A glycine, the one residue without a side chain, sat at the centre of the site on the target, a bacterial DUF4406 domain-containing protein. It lay in a loop just beyond a helix, with leucines nearby on either side. The binder was a helical miniprotein of 86 residues, so every residue numbered above 100 belongs to the target. All structures and outcomes described here were predicted by a model, and none was measured in an experiment.

Target sequence: MLYYTLATFSKTADMIIGVAGPYSADTEAQRQANLNRLNEAAAILLAKGHIPLIGINAALPVVDAAHVPDRYQAIMDISMAVIDKCEALLLIAESRGANMERDHILAKGLPVYYSIEEIPDRKI

Starting binder sequence: MLSAEEAAERAMRILERLKRQKGMPERNLEAYEKFLENAVELVKGTEYEEEVRYVLKELKKRKKYYKKEMKKKKKKKEEEEEEEEE

In silico complex, binder last:
């Protein structure tokens, strides 16, 4: 069964990829739509065999529970800590927070992708 | 803190991306230049120094080429405007 040996070794090509994009908006409906876009992009990366991470998804439940004095800063601190663990970033659209995450990944010399088509499937 | 080996690996991956993507955004080039300048200091005196310096040189050549092409387009446009005024 030569095939299972090759599949085992191809596992080393996967990446931990952050997914960044807009969240903040005037309405709850638009904020939910923004979260849906992030989750949909991440789901495609997962189907490609990568490990997607979304900083805002980690931040919102904590900040909602914590009643912090600066909600925006707490969200960005948590989201950036998640993004800092990533090996690459997919930027689905620009926003103040997403651009900060993009610039952070670029400063580490790591790749930023601007479309899912740029990201290859995990090798098998 | 990045090790010398890790800095060199990232530098070589930047070179690979630079070769593959002829239209790399200026923001990316500027960020990678800063990263590579720091990486040179990290790898100084190690077996990786020549490789990292080479990548920085190639990135600076790409930036210089784009600036030169922008100046050529500006000069050509000015010449066309002068001819139209006659």
């Amino acid at each position: 069964m030569l095939y299972y040996t090759l599949a085992t070794f191809s596992k080393t090509a996967d990446m931990i990829i952050g997914v960044a994009g807009p969240y903040s908006a005037d309405t709850e409906a638009q904020r939910q739509a923004n979260l849906n876009r992030l989750n949909e992009a991440a789901a495609i990366l997962l189907a490609k065999g990568h490990i997607p991470l979304i900083g805002i998804n980690a931040a919102l439940p904590v900040v909602d529970a914590a009643h912090v004095p600066d909600r925006y800063q707490a969200i960005m601190d948590i989201s950036m800590a998640v993004i800092d663990k990533c090996e690459a970033l997919l930027l689905i659209a620009e926003s103040r927070g997403a651009n900060m995450e993009r610039d952070h990944i670029l400063a580490k010399g790591l790749p930023v992708y601007y479309s899912i088509e740029e990201i290859p499937d995990r090798k098998i | 803190m990045l090790s010398a080996e890790e800095a060199a690996e990232r530098a070589m991956r930047i070179l690979e991306r630079l070769k593959r993507q002829k239209g790399m955004p200026e923001r990316n080039l500027e960020a990678y230049e800063k990263f590579l300048e720091n990486a040179v200091e990290l790898v100084k005196g190690t077996e990786y120094e020549e490789e990292v310096r080479y990548v920085l040189k190639e990135l600076k050549k790409r930036k210089k080429y784009y600036k030169k092409e922008m100046k050529k387009k500006k000069k050509k446009k000015e010449e066309e405007e002068e001819e139209e005024e006659e």

The starting design served as the running best. The first candidate changed I to Y at position 14, R to E at position 17 and Y to L at position 32. The binder's I14 had rested on G109, R17 had hydrogen-bonded to the G109 backbone and touched P111, and Y32 had covered L106 and G109 while bonding to the L110 backbone. Predicted affinity was far lower. The model could not place this binder reliably, perhaps because so much of its hold on the loop changed at once.

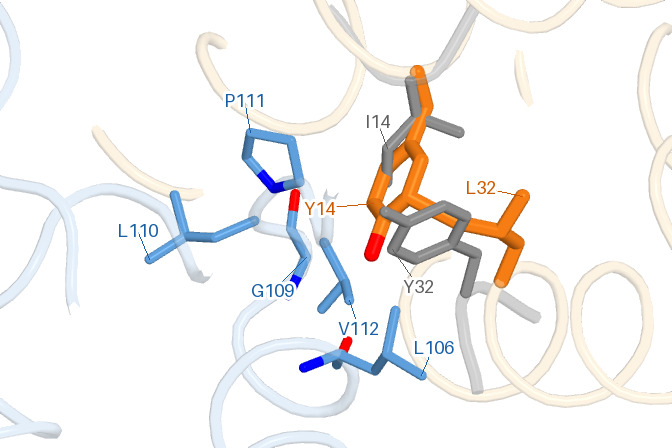
Y to L at position 32 and I to Y at position 14 near target L106, G109 and L110, with old side chains gray, new ones orange and target residues blue. Here and below, any dashes link polar atoms that lie close in one sampled model; the discussion ignores those that don't recur across predictions.

The next candidate carried N to D at position 28, Y to Q at position 32 and F to W at position 35. Besides Y32, this replaced the binder's N28, which touched L106 and hydrogen-bonded to Y114, and F35, which lay against K108 and G109. It underperformed in silico. All the new side chains made hydrogen bonds, but the pose shifted, Q32 lacked the tyrosine's contact with G109, and R17 bonded to the backbone of V112 instead of G109. Polar contacts may have been a poor substitute for a ring lying over the glycine.

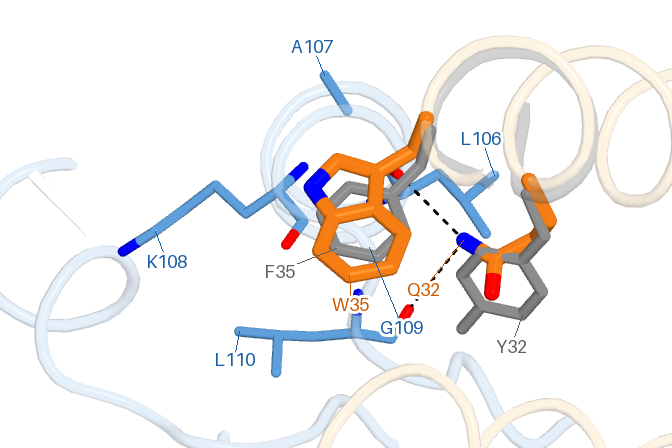
Y to Q at position 32 and F to W at position 35 beside target L106, K108, G109 and L110.

R to K at position 27 was paired with N to M at position 28. The binder's R27 had leaned on L106 and R102, despite sharing the latter's positive charge. The pair was predicted to impair binding. K27 kept the charge conflict and lost L106, while M28 touched L106 and Y114 without the hydrogen bond, and either loss could have mattered.

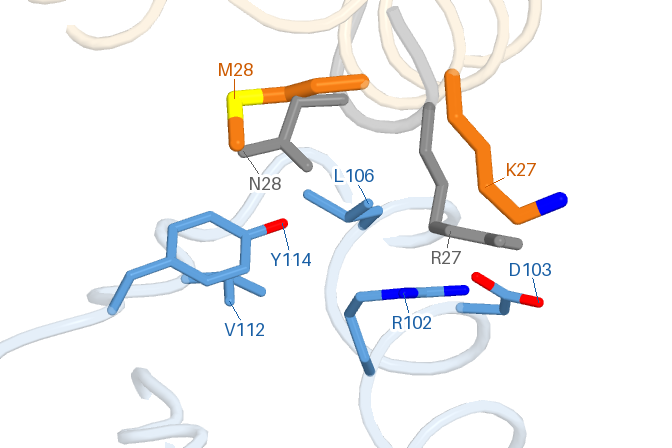
R to K at position 27 and N to M at position 28 near target R102, L106 and Y114.

Another candidate combined R to Q at position 10, R to S at position 17 and Y to W at position 32. Like R17 and Y32, the binder's R10 had gripped the target backbone, bonding to that of K108 while lying on L110. The candidate underperformed badly in silico. No dependable pose emerged, plausibly because all the replaced residues had helped to fix the loop in place.

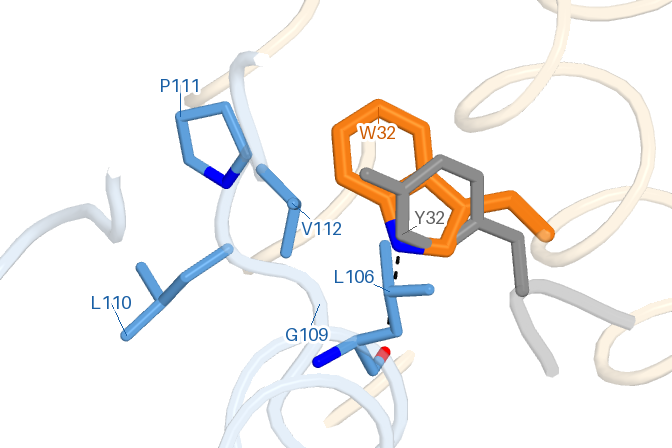
Y to W at position 32 beside target L106, G109 and L110.

R to Y at position 27, the arginine beside R102 and L106, came with M to S at position 1 and K to A at position 75, both without lasting target contact. Predicted affinity was essentially unchanged. Y27 packed against R102, D103 and L106 and hydrogen-bonded to D103. Removing the like charge evidently brought no net gain here, and the substitutions were not kept.

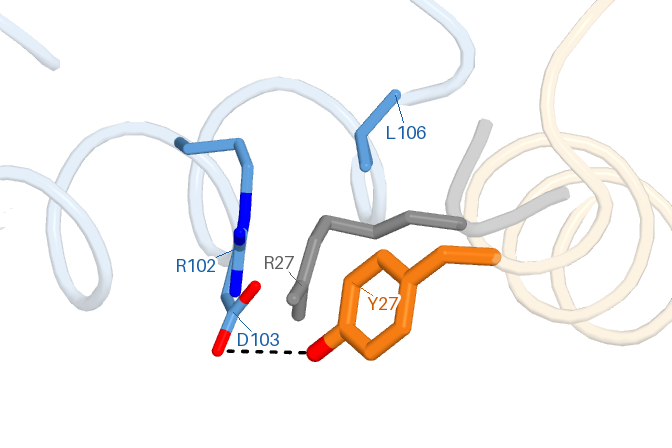
R to Y at position 27 among target R102, D103 and L106.

N to E at position 28, the binder's link to L106 and Y114, was tried with E to G at position 80 and E to D at position 85, neither of which had touched the target steadily. Predicted affinity was lower. E28 kept the bond to Y114 and added packing against it, but the pose moved and R17 lost G109 and P111. That displacement may have outweighed the local gain.

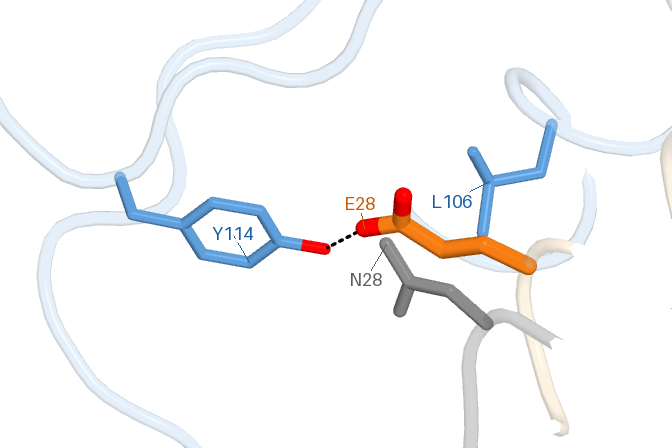
N to E at position 28 beside target L106 and Y114.

R to Q at position 27 and N to V at position 28 replaced the binder's contacts with R102, L106 and Y114. This candidate underperformed the running best in silico. Q27 only grazed R102 and D103, and V28 retained L106 alone. The smaller side chains probably left this edge of the site poorly covered.

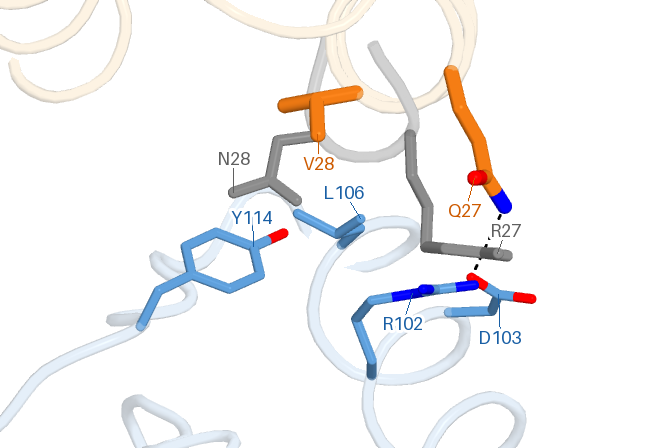
R to Q at position 27 and N to V at position 28 near target R102, D103, L106 and Y114.

R to K at position 10 and R to Y at position 17 exchanged the arginines bonded to the backbone of K108 and G109. The substitutions were predicted to impair binding severely. In a shifted pose, K10 scarcely reached K108 and L110, and Y17 lay on L110 and P111 without a hydrogen bond. A new salt bridge from R27 to D103 apparently could not compensate.

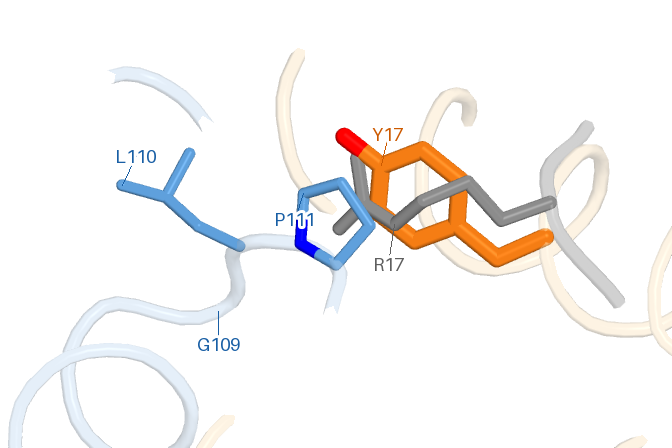
R to Y at position 17 beside target G109, L110 and P111.

The following candidate introduced M to L at position 12, E to I at position 51 and L to F at position 59, where none of the old residues had a stable target contact. Predicted affinity was higher, and it became the running best with all three substitutions. L12 packed on the target's L6 and F9, I51 brushed the target's L2 and Y4, and F59 made no steady contact. The binder's E5 also reached target F9, and its R13 and E16 reached target L6. Burial of this second hydrophobic patch, on the target's N-terminal helix, was the likely benefit, although no substitution was tested alone.

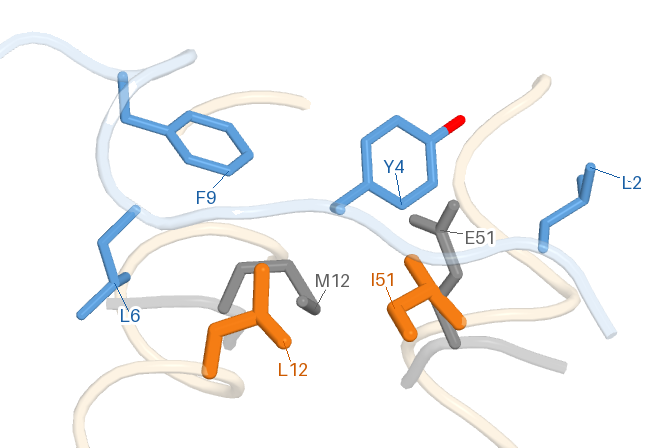
M to L at position 12 and E to I at position 51 near target L2, Y4, L6 and F9.

On this background came R to Q at position 10, E to S at position 16 and E to D at position 50. R10 had held K108 and L110, E16 had rested on target L6, and E50 had skimmed target M1 and L2. Predicted affinity was much lower. Q10 bonded to the backbone of K108 and G109 but lost L110, S16 and D50 made no steady contact, and the binder's E5, E9 and L12 left target F9. Backbone bonds alone seemed unable to offset the lost packing.

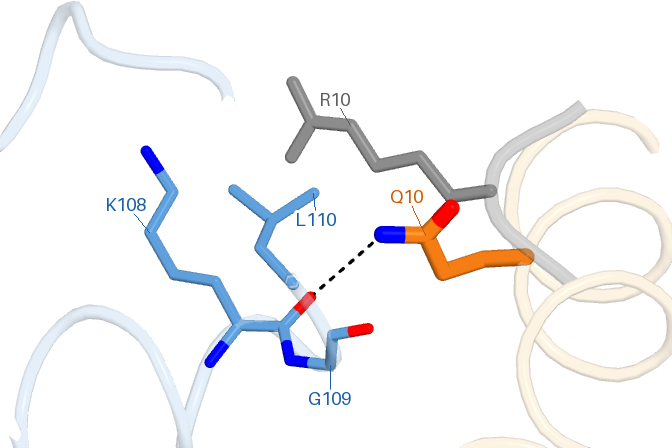
R to Q at position 10 beside target K108, G109 and L110.

R to E at position 17, which had contacted G109 and P111, was combined with K to F at position 63, which had no steady partner. The result underperformed in silico. E17 merely grazed Y113, F63 stayed off the target, and the salt bridge between R27 and D103 disappeared. Glutamate, being shorter and unable to donate a hydrogen bond, probably could not take the arginine's place on the loop.

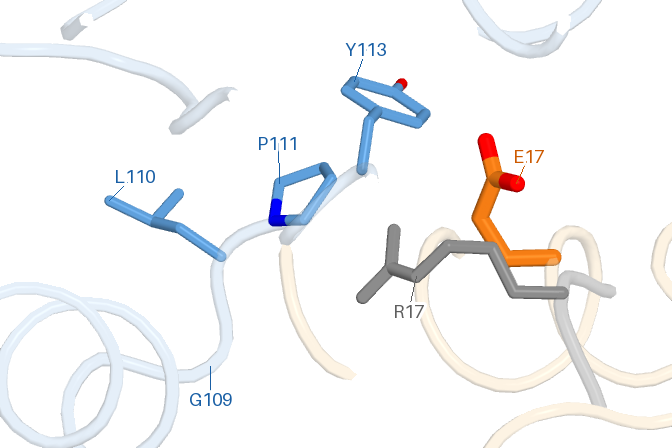
R to E at position 17 near target G109, P111 and Y113.

E to A at position 5 and R to K at position 10 altered binder residues lying on target F9 and L110, respectively. They were predicted to impair binding. A5 hardly reached F9, and K10 kept the bond to the K108 backbone but not the packing on L110. The charged side chains they replaced may have been useful partly for the surface they buried.

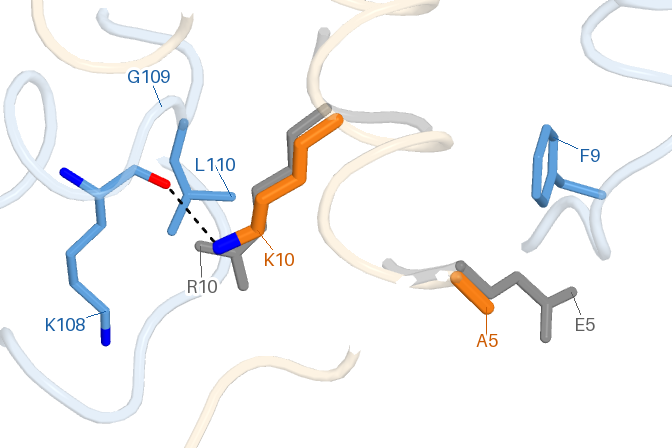
R to K at position 10 and E to A at position 5 near target F9, K108 and L110.

I to V at position 14 accompanied R to H at position 27. I14 had sat on G109, while R27 had touched R102 and L106 and paired with D103. This candidate performed about as well as the running best in silico and was not adopted. V14 still covered G109, and H27 hydrogen-bonded to R102 and D103, suggesting that both positions allowed some latitude.

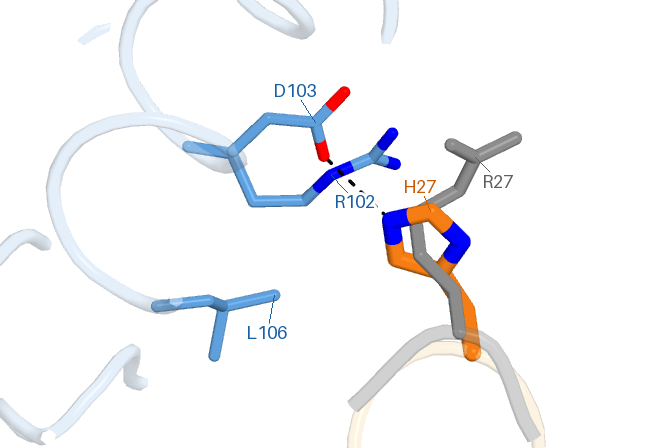
R to H at position 27 among target R102, D103 and L106.

R to E at position 13 and R to E at position 17 reversed the charges of binder residues that had touched target L6 and the G109–P111 stretch, respectively. Predicted affinity was sharply lower. E13 moved to target F9, which the binder's E5 lost, and E17 again only brushed Y113. The drop exceeded that of the earlier candidate pairing E17 with F63, hinting that R13 mattered too.

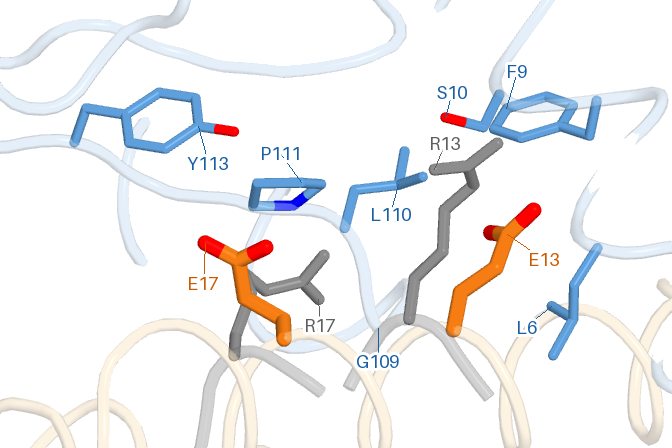
R to E at positions 13 and 17 near target L6, F9, P111 and Y113.

A further candidate changed E to N at position 5, R to K at position 10 and R to M at position 13, whose old residues had touched target F9, the K108–L110 stretch and target L6, respectively. It underperformed by a wide margin in silico. N5 and M13 had no lasting contacts, K10 only skimmed K108 and L110, and L12 lost target F9. The binder's first helix appeared to loosen from both patches.

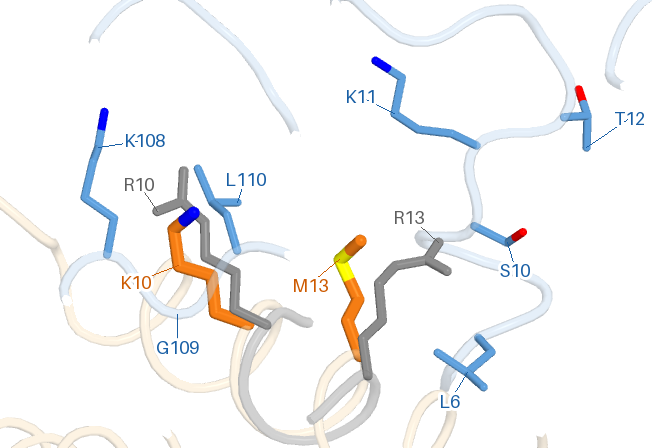
R to K at position 10 and R to M at position 13 near target L6, K108 and L110.

E to V at position 9 and R to F at position 10 replaced neighbours that had rested on target F9 and on K108 and L110. The pair was predicted to impair binding greatly. The model found no trustworthy arrangement, so contacts could not explain the result, though phenylalanine cannot offer the side-chain hydrogen bond that arginine gave the K108 backbone.

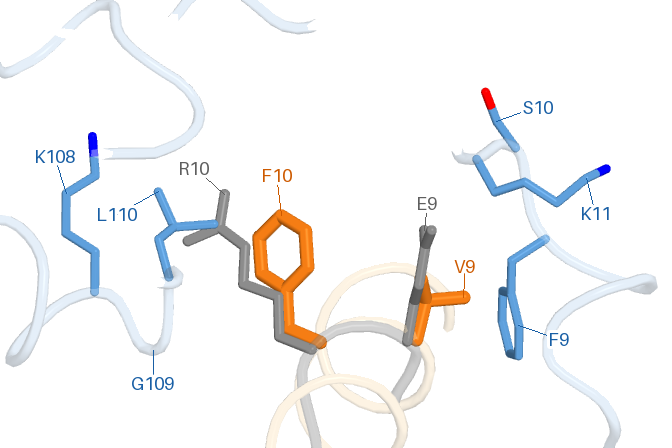
R to F at position 10 and E to V at position 9 near target F9, K108 and L110.

R to Y at position 13, which had lain on target L6, was joined by F to Y at position 35, which had covered K108 and G109. Predicted affinity was lower. Y35 kept its partners, but Y13 turned to P111 and hydrogen-bonded to Y113. The binder's E5 and L12 lost target F9, and R17 lost its bond to G109, so the new contacts may have come at the expense of more useful ones.

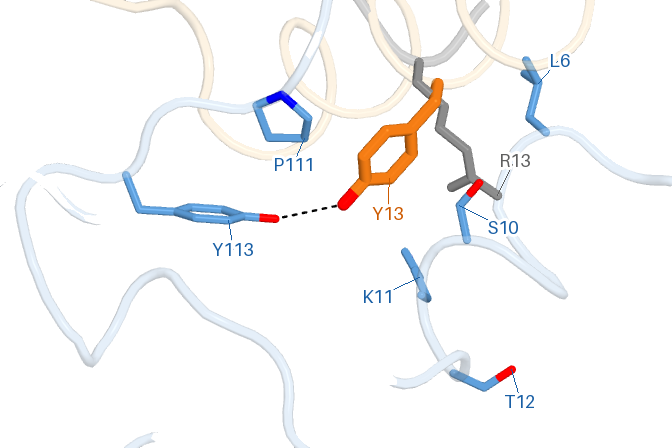
R to Y at position 13 near target L6, P111 and Y113.

R to Y at position 27 was then combined with N to E at position 28. R27 had contacted R102, D103 and L106, and N28 had touched L106 and bonded to Y114. This candidate outperformed the running best in silico and replaced it. Y27 and E28 each packed on L106 and Y114 and hydrogen-bonded to Y114, and Y27 lay against R102 without repulsion, although R17 gave up its bond to G109. Neither substitution had helped in its earlier candidate, so the gain may have depended on their pairing or on the changed background.

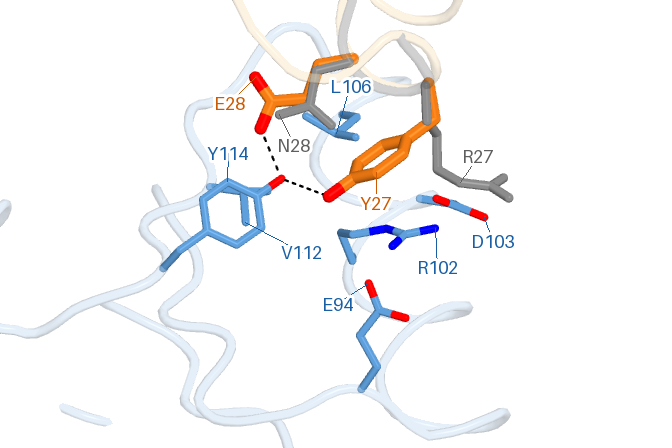
R to Y at position 27 and N to E at position 28 around target R102, L106 and Y114.

That candidate was the best overall, with a confidently modelled interface and higher predicted affinity than the start. It carried L12, Y27, E28, I51 and F59 as its substitutions.

Final binder sequence: MLSAEEAAERALRILERLKRQKGMPEYELEAYEKFLENAVELVKGTEYEEIVRYVLKEFKKRKKYYKKEMKKKKKKKEEEEEEEEE

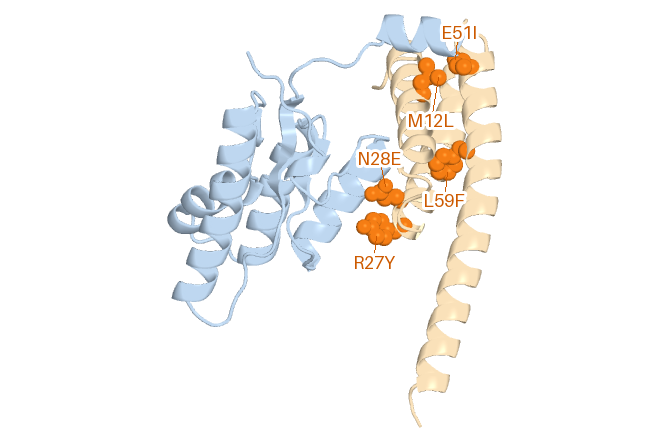
The whole final complex, with the target pale blue, the binder pale orange and the side chains that differ from the start as orange spheres.

The predictions favored a binder that enclosed the target's G109 loop, with a branched hydrophobic residue at position 14, Y32 over L106 and G109 and bonded to the L110 backbone, and F35 against K108 and G109. They favored arginine at position 10, which both bonded to the K108 backbone and packed on L110, and at position 17, which lay on P111 even when its backbone bond was absent. Every candidate that replaced R10, R13, R17, Y32 or F35 underperformed in silico, though always with other substitutions present.

On the flanks, the model preferred L12 against the target's L6 and F9, supported by the long side chains of the binder's E5 and E9, and Y27 together with E28 around L106 and Y114. It argued against replacing the first helix's contacting arginines, even with lysine, against giving up the position 28 hydrogen bond to Y114, and against gaining polar contacts at the cost of packing on G109, L110 or the target's F9.